# Nanobody design against a helical surface of VapC20

A phenylalanine on one helix of VapC20, a 23S rRNA-specific endonuclease, sits amid hydrophobic side chains, with arginines and an aspartate elsewhere in the site. The binder facing it is a 117-residue nanobody. All structures and binding effects described here are predictions, and none was measured.

Target sequence: MNTKRLLLDTVFIQALLNRRDQYHFQSRAAFPMVREALEVWVTQAVLTEVGNALSGIDRSAAVQFIEQCYQTVNVRVVSVDRALLMRALRLYGSRQDKTWGLTDCISFAVMQEQGLLEALTADEHFVQAGYRALLLNP

Starting nanobody: QVQLVESGGGLVQAGGSLRLSCAASGIIFSKSYMAWYRQDPGKQRALVARIDTYGSTDYDDSVKGRFTISRDNAKNTVHLQMNSLKPEDTAVYYCNALDFSLFGDYWGQGTQVTVSS

Predicted complex (target, then binder):
Amino acid sequence: MNTKRLLLDTVFIQALLNRRDQYHFQSRAAFPMVREALEVWVTQAVLTEVGNALSGIDRSAAVQFIEQCYQTVNVRVVSVDRALLMRALRLYGSRQDKTWGLTDCISFAVMQEQGLLEALTADEHFVQAGYRALLLNP
Amino acid sequence: QVQLVESGGGLVQAGGSLRLSCAASGIIFSKSYMAWYRQDPGKQRALVARIDTYGSTDYDDSVKGRFTISRDNAKNTVHLQMNSLKPEDTAVYYCNALDFSLFGDYWGQGTQVTVSS
Repeated sequence: MNTKRLLLDTVFIQALLNRRDQYHFQSRAAFPMVREALEVWVTQAVLTEVGNALSGIDRSAAVQFIEQCYQTVNVRVVSVDRALLMRALRLYGSRQDKTWGLTDCISFAVMQEQGLLEALTADEHFVQAGYRALLLNP
Repeated sequence: QVQLVESGGGLVQAGGSLRLSCAASGIIFSKSYMAWYRQDPGKQRALVARIDTYGSTDYDDSVKGRFTISRDNAKNTVHLQMNSLKPEDTAVYYCNALDFSLFGDYWGQGTQVTVSS
């Protein structure tokens, strides 16, 4: 039984769906971890970024991936309500020493609240925030 | 169990045609991107053609106008019609499925295509 509880990040999903991404093959190899994990968390901010990033690359794949996230029992799509956004903004504004994007900070807020330690990403910002980035640490 | 079974490879003279077929089982075919990749010795697999769930296609520049990918969702098959074959097209061809419902990336065992001059 796989007991992993994972956060999905934009970098993973973009790498999976864009064949020209430097992490494309690593992301495809890691794709089954989404199904196999006990819980997979993804924010609507991440899903929105995926939709935007793939607009000129593979719009159909973005639609399919986003829709499947809502249809998969172990995948939890987190709505970005006002309380979550304000927590993320506080982190975002307080770390003047970092280049963390607001979407990353929303993900960090979710990870802290839910006790998640691992993210499916190659984004070093997750490592800087104290999380394991699974595409960097195979 | 997911299985992708290729057929239709073989030896053909330059200028000839082959039709590759891939029969898929154990996936939700209508929710899978289907593709053909090729592998040259010592190299990574490279995309030849891909067809999404809406029927939109993407081809490597070297095969545009000569190869056509198609899918039959009723029979769970994907095909690659290979026309005007060149010796450079000689490779092992792999069927690939990227299945969004299973969150899986699946591969066939490959079929050899050999184009003689």

Numbering is sequential along each chain and follows no antibody scheme. At the start, the nanobody's CDR3 covers the target's Phe31 and Phe65, while CDR1 and CDR2 face the stretch from target Asp58 to Gln71. Each step makes one or more swaps in the template, the best design so far, and is compared with it.

## 1. Leu98→Phe

Leu98→Phe, in CDR3, ranks higher than the starting design. Leucine rests only against the target's Phe31, whereas phenylalanine also reaches Leu16, Leu17 and Arg28. The broader ring probably covers this largely hydrophobic patch better, enough to outweigh lost hydrogen bonds from binder Lys31, Tyr37 and Asp52. This design becomes the template.

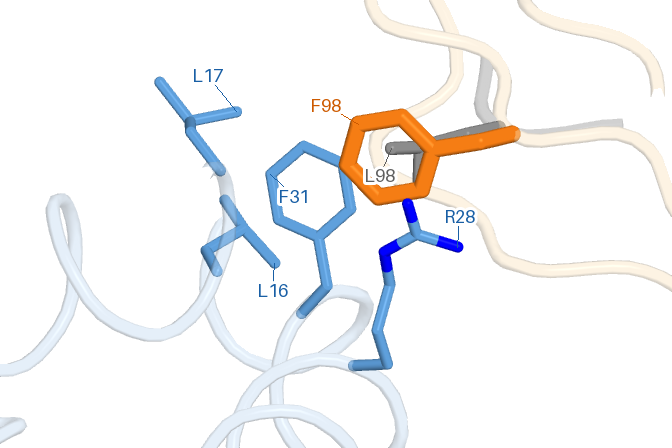
Leu98→Phe beside target Leu16, Leu17, Arg28 and Phe31, with the old side chain gray, the new one orange and target residues blue. Each close-up shows one of several predicted models, with close polar atoms joined by dashes; the text goes by what most predictions agree on, which may be fewer bonds.

## 2. Tyr33→Arg/Phe103→Trp

The calculation favors Tyr33→Arg/Phe103→Trp. In CDR1, tyrosine hydrogen-bonds to target Asp58 and the Ala61 backbone; arginine instead forms a salt bridge with Asp58 and a hydrogen bond to Ser60. In CDR3, tryptophan keeps phenylalanine's contacts with target Phe31, Val34, Arg35, Gln68 and Thr72, adds Phe65 and Cys69, and hydrogen-bonds to Thr72. Binder Tyr37 and Asp52 regain their hydrogen bonds. Either swap could account for the gain, and both are carried forward.

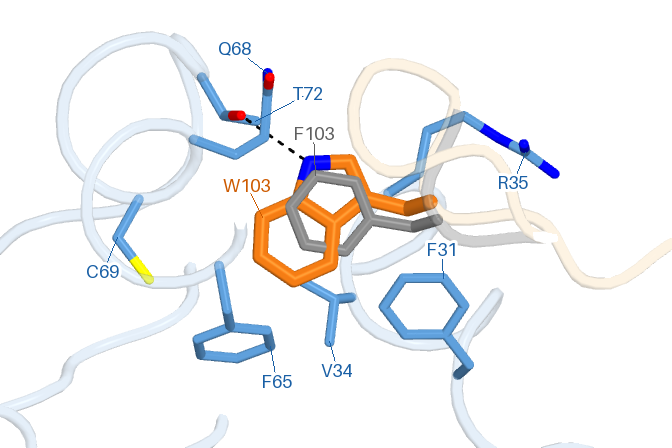
Phe103→Trp among target Phe31, Val34, Arg35, Phe65, Gln68, Cys69 and Thr72.

## 3. Trp103→Val

With Trp103→Val, the nanobody is far less likely to bind, by the model. Valine meets only target Pro32 and Arg35, leaving the pocket between Phe31, Phe65 and Thr72. Binder Tyr37 and Asn96 also lose their hydrogen bonds to target Arg28. A small hydrophobic side chain apparently cannot span the space between these helices, so Trp103 stays.

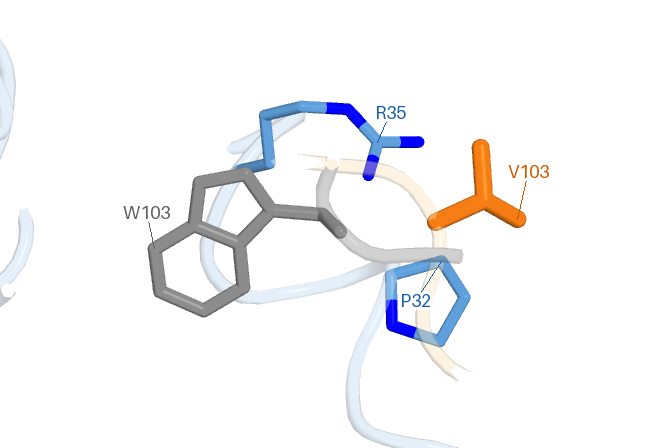
Trp103→Val near target Pro32 and Arg35, with the old binder laid onto the new pose.

## 4. Ile28→Thr/Asp58→Glu/Phe100→Trp

Ile28→Thr/Asp58→Glu/Phe100→Trp is predicted to be helpful. Binder position 28, in CDR1, has no lasting target contact with either side chain. The binder's Glu58, in CDR2, keeps the salt bridge that aspartate makes with target Arg19. In CDR3, Trp100 lies against the same target residues as phenylalanine: Leu17, Ala61, Gln64 and Phe65. The larger ring may bury more surface, but unchanged partners leave the gain unexplained. All three swaps join the template.

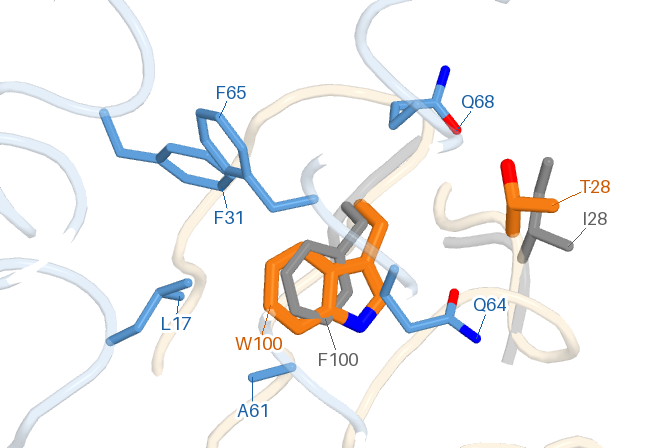
Phe100→Trp and Ile28→Thr, shown with target Leu17, Phe31, Ala61, Gln64, Phe65 and Gln68.

## 5. Asp52→Gln/Trp100→Asn/Asp105→Lys

Asp52→Gln/Trp100→Asn/Asp105→Lys ranks far lower, and the model cannot place the nanobody reliably. In the template, CDR2's Asp52 only grazes target Ser60, Trp100 covers Leu17 and Phe65, and CDR3's Asp105 pairs with Arg28. Asparagine offers little hydrophobic surface, and lysine would bring a positive charge toward that arginine. Both are plausible causes, though the swaps cannot be separated. None is kept.

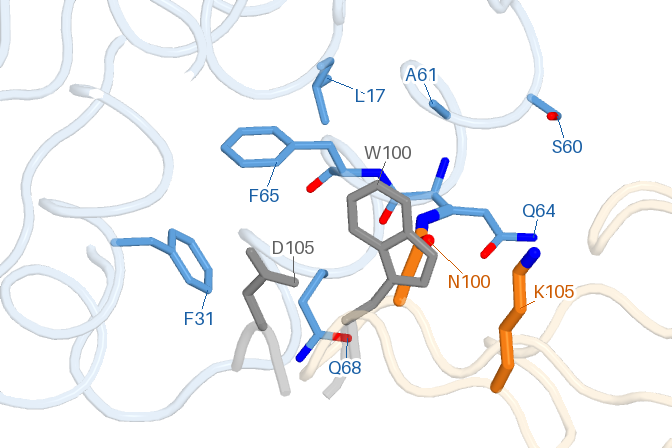
Trp100→Asn and Asp105→Lys, with target residues including Leu17, Phe31, Ala61, Gln64 and Phe65.

## 6. Leu102→Glu/Trp103→Phe

The CDR3 pair Leu102→Glu/Trp103→Phe is disfavored by the calculation. Position 102 stays marginal: leucine brushes target Arg35, and glutamate brushes Arg35 and Gln68. Phe103 remains in the pocket but loses Val34, Arg35 and the hydrogen bond to Thr72. Binder Phe98 slips off target Arg28, while the Ser101 backbone gains a bond to Gln68. The smaller ring is a likely contributor, though glutamate may share the cost. The template stands.

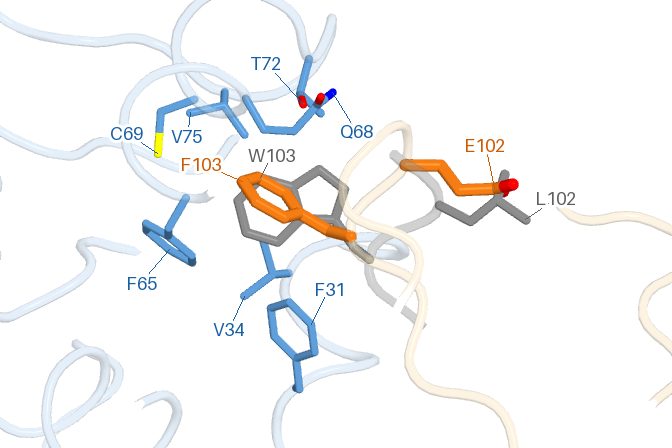
Trp103→Phe and Leu102→Glu, with target residues including Phe31, Phe65, Gln68, Cys69 and Thr72.

## 7. Arg33→Tyr/Thr53→Ile/Ser101→Thr

The model rates Arg33→Tyr/Thr53→Ile/Ser101→Thr as very harmful. Tyr33 contacts target Ala61 and bonds to its backbone, giving up arginine's links to Asp58 and Ser60. In CDR2, Ile53 sits against Gln64, which threonine only skims. In CDR3, Thr101 lacks serine's backbone hydrogen bond to target Arg35. The added packing does not seem to repay the lost polar interactions, and all three swaps are dropped.

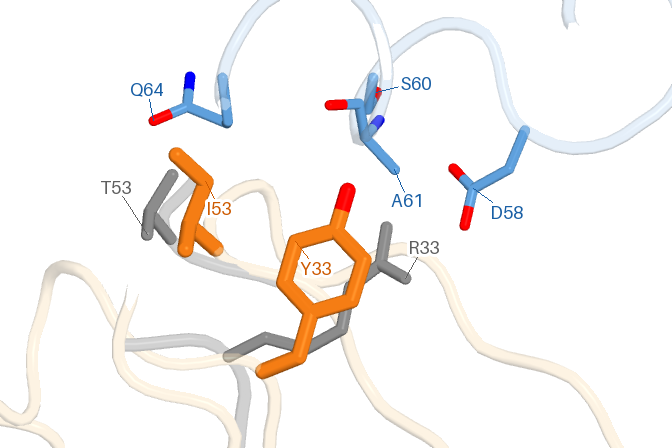
Arg33→Tyr and Thr53→Ile beside target Asp58, Ser60, Ala61 and Gln64.

## 8. Lys31→Asn/Arg33→Ile/Gly104→Thr

Lys31→Asn/Arg33→Ile/Gly104→Thr falls far below the template in rank. In CDR1, Asn31 turns lysine's glancing contacts into hydrogen bonds with target Gln64 and Gln68, and binder Thr53 also bonds to Gln64. Ile33, however, holds no target residue consistently. CDR3's Thr104, like glycine, makes only faint contact around target Phe31. Losing the charge at 33 may explain the drop, though replacing glycine could also strain the loop. The set is discarded.

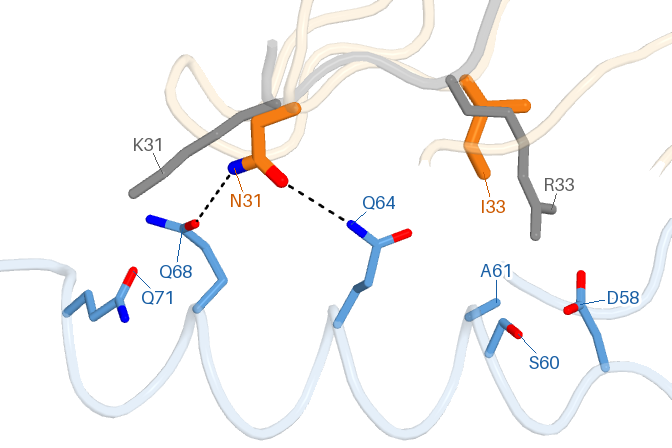
Lys31→Asn and Arg33→Ile, shown with target Asp58, Ser60, Ala61, Gln64, Gln68 and Gln71.

## 9. Arg33→Leu/Trp103→Phe

Arg33→Leu/Trp103→Phe is strongly disfavored by the calculation. Leucine cannot pair with target Asp58 and finds no stable partner. Phe103 loses target Phe65, Cys69 and the Thr72 hydrogen bond. Binder Thr53 and Trp100 gain bonds to Gln64, while Tyr37 loses its bond to Arg28. The fall exceeds that of step 6, which shares Phe103, suggesting an added cost for an uncharged residue at 33. Neither swap is kept.

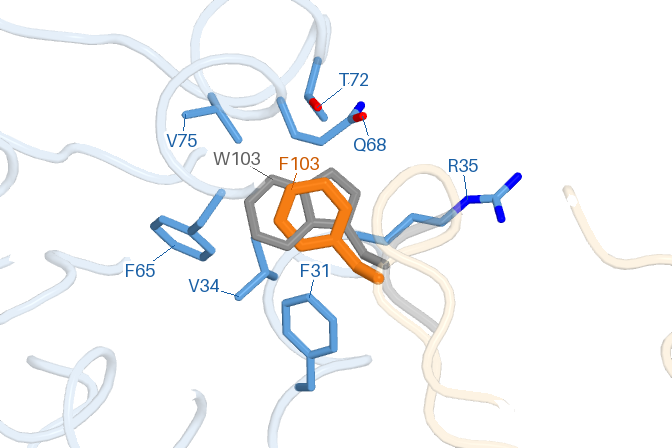
Trp103→Phe among target Phe31, Val34, Arg35, Phe65, Gln68, Thr72 and Val75.

## 10. Asn96→Ser

Asn96→Ser, at the base of CDR3, makes binding less likely, by the model. Both side chains hydrogen-bond to target Arg28, so the contacts do not explain the difference. The longer amide may offer better geometry or support the loop. Asn96 remains.

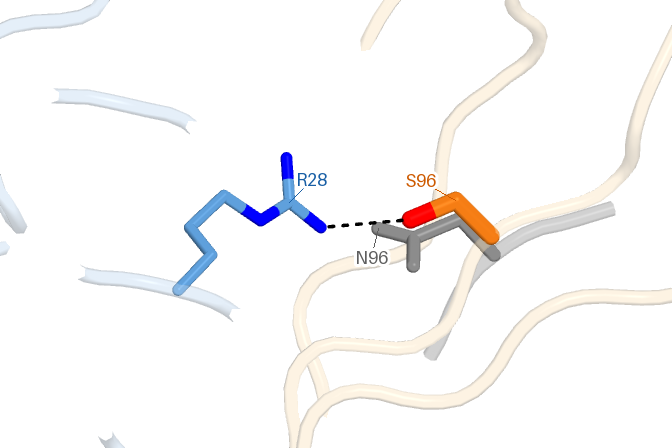
Asn96→Ser beside target Arg28.

## 11. Phe98→Val/Trp100→Phe

The design with Phe98→Val/Trp100→Phe ranks lower. Val98 keeps target Phe31 but no longer reaches Leu16 or Arg28, and Phe100 keeps Leu17, Ala61 and Gln64 but loses Phe65. Binder Tyr54 gains contact with target Ser60, and Tyr106 bonds to Arg35. Shrinking both side chains probably leaves the hydrophobic patch less well covered, in keeping with step 1. The template is unchanged.

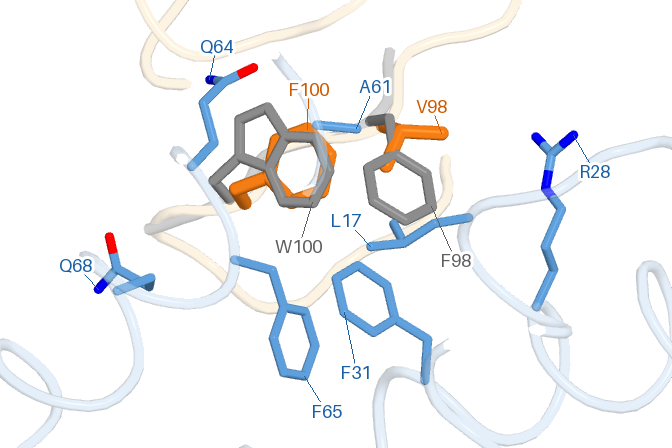
Phe98→Val and Trp100→Phe, with target residues including Leu17, Arg28, Phe31, Ala61, Gln64 and Phe65.

## 12. Arg50→Gln/Asp52→Ser/Asn96→Phe

Arg50→Gln/Asp52→Ser/Asn96→Phe is predicted to be very harmful and yields no trustworthy binding pose. In the template, CDR2's Arg50 forms a salt bridge with target Asp58, Asp52 is peripheral, and Asn96 bonds to Arg28. Glutamine lacks the charge for that bridge, and phenylalanine lacks the polar group for that bond. Which swap matters most is unknown, and none goes forward.

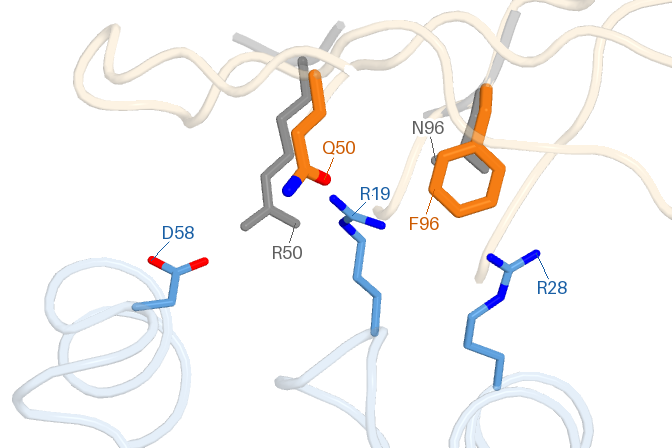
Arg50→Gln and Asn96→Phe, shown with target Arg19, Arg28 and Asp58.

## 13. Arg50→Lys

The calculation disfavors Arg50→Lys. Arginine bridges to target Asp58 despite lying near the like charge of Arg19, whereas lysine hardly reaches Asp58. Binder Arg33 also loses Asp58 and Ser60 and ends up close to the target's positive Arg28. Charge alone seems insufficient: arginine's longer reach and broad guanidinium group may hold this side of the interface in position. Arg50 is retained.

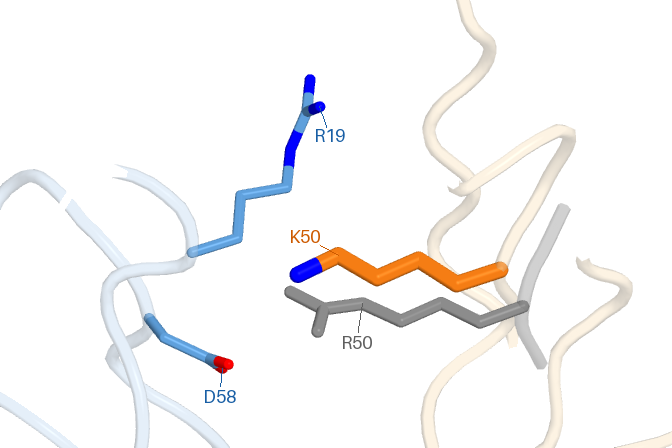
Arg50→Lys near target Arg19 and Asp58.

## 14. Asp99→Leu

A large drop in rank follows Asp99→Leu, in CDR3. Both side chains merely brush target Phe31, so direct contact offers no explanation. The changes lie elsewhere: binder Arg50 loses its bridge to target Asp58, Trp100 trades Ala61 for Ile13, and binder Asp60 pairs with target Arg19. Aspartate may help shape the loop that presents the aromatic rings, and it stays.

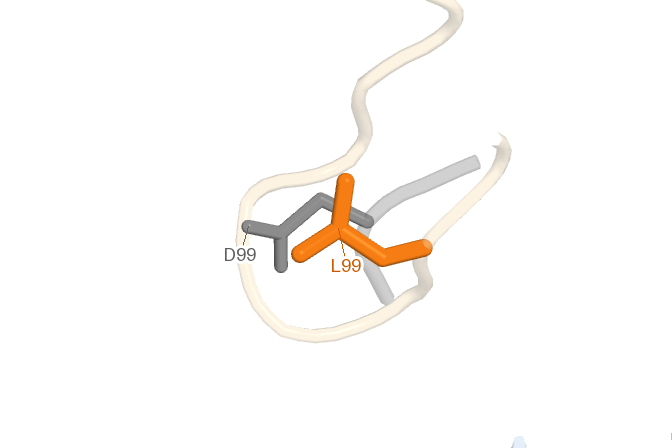
Asp99→Leu, with no target residue close enough to be drawn.

## 15. Arg33→Lys

Arg33→Lys is predicted to be harmful. Lysine preserves the salt bridge with target Asp58 but loses the hydrogen bond to Ser60. Binder Arg50 loses its own bridge, and Trp100 shifts from target Ala61 toward Leu16 and Phe31. Arginine's guanidinium can engage neighboring partners at once, which may explain its advantage over lysine. The template keeps Arg33.

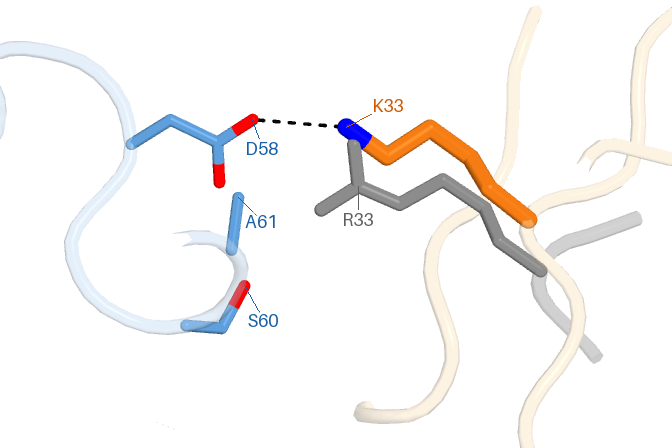
Arg33→Lys beside target Asp58, Ser60 and Ala61.

## 16. Asp99→Gly

By the model, Asp99→Gly leaves the nanobody much less likely to bind. Aspartate's faint contact with target Phe31 disappears, and binder Tyr37 loses its bond to Arg28, while Trp100 bonds to Gln64 and Trp103 reaches Val75. These shifts hardly explain so large a loss. Since both leucine and glycine fare badly, aspartate's charge or a structural role in CDR3 may matter. The swap is dropped.

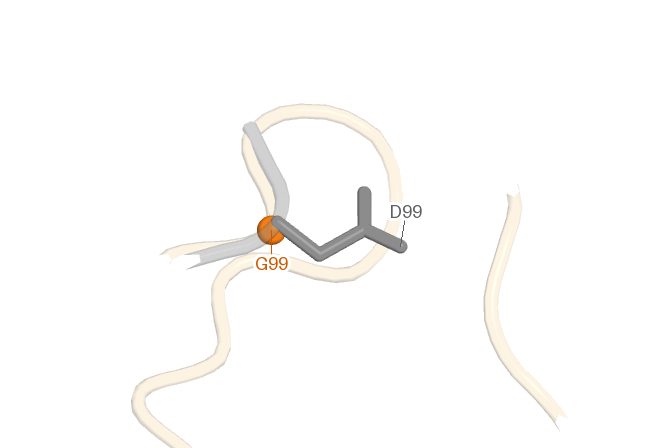
Asp99→Gly, drawn without target residues because none lies close enough.

## 17. Asp105→Trp

Asp105→Trp ranks far lower than the template. Tryptophan lies against target Leu16 and Arg28 but cannot reproduce aspartate's salt bridge with that arginine. Other links go too: binder Tyr37 to target Arg28, Arg33 to Ser60, and Arg50 to Asp58. Position 105 appears to need its negative charge more than extra hydrophobic surface, which also fits step 5. Aspartate is kept.

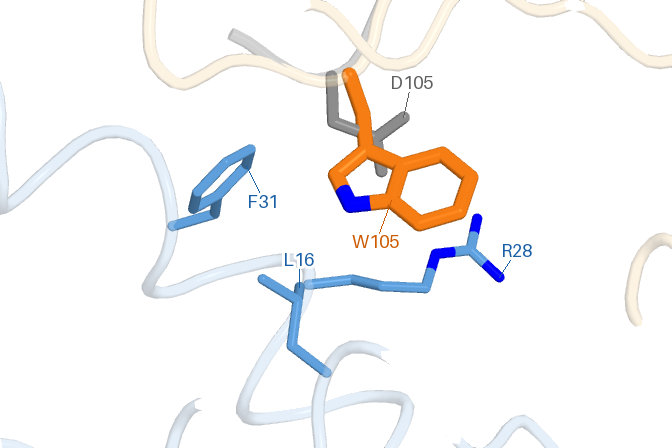
Asp105→Trp beside target Leu16, Arg28 and Phe31.

## The final design

The best design is the one from step 4, carrying Ile28→Thr/Tyr33→Arg/Asp58→Glu/Leu98→Phe/Phe100→Trp/Phe103→Trp. It ranks far higher than the starting nanobody, and its interface is predicted with confidence.

Final nanobody: QVQLVESGGGLVQAGGSLRLSCAASGITFSKSRMAWYRQDPGKQRALVARIDTYGSTEYDDSVKGRFTISRDNAKNTVHLQMNSLKPEDTAVYYCNAFDWSLWGDYWGQGTQVTVSS

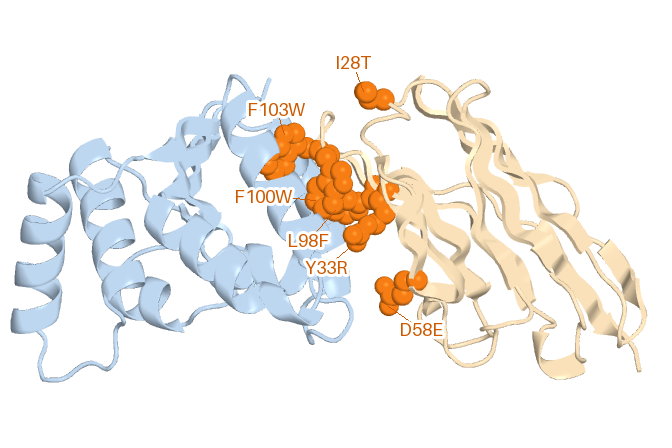
The final complex, with the target pale blue, the binder pale orange and side chains that differ from the start as orange spheres.

## What VapC20 wants from a binder

The predictions favor large aromatic side chains in CDR3. Phe98 covers target Leu16, Arg28 and Phe31, and Trp103 fills the pocket between Phe31 and Phe65 while bonding to Thr72. Trp100 lies over target Leu17, Ala61, Gln64 and Phe65, although its advantage over phenylalanine is never isolated.

Around this core, the model favors matched charges. Target Asp58 is best met by arginines at binder positions 33 and 50, with lysine ranking lower at each. Target Arg28 takes a salt bridge from Asp105 and hydrogen bonds from Asn96 and framework Tyr37. Target Arg19 pairs with an acidic residue at binder position 58 and rests against framework Leu47.

The calculations argue against shrinking the aromatic rings, removing the charges at 33 or 105, and shortening Asn96 to serine. They also favor keeping Asp99, even though it scarcely meets the target. Extra hydrogen bonds to target Gln64 or Gln68 do not rescue the designs that give up these features.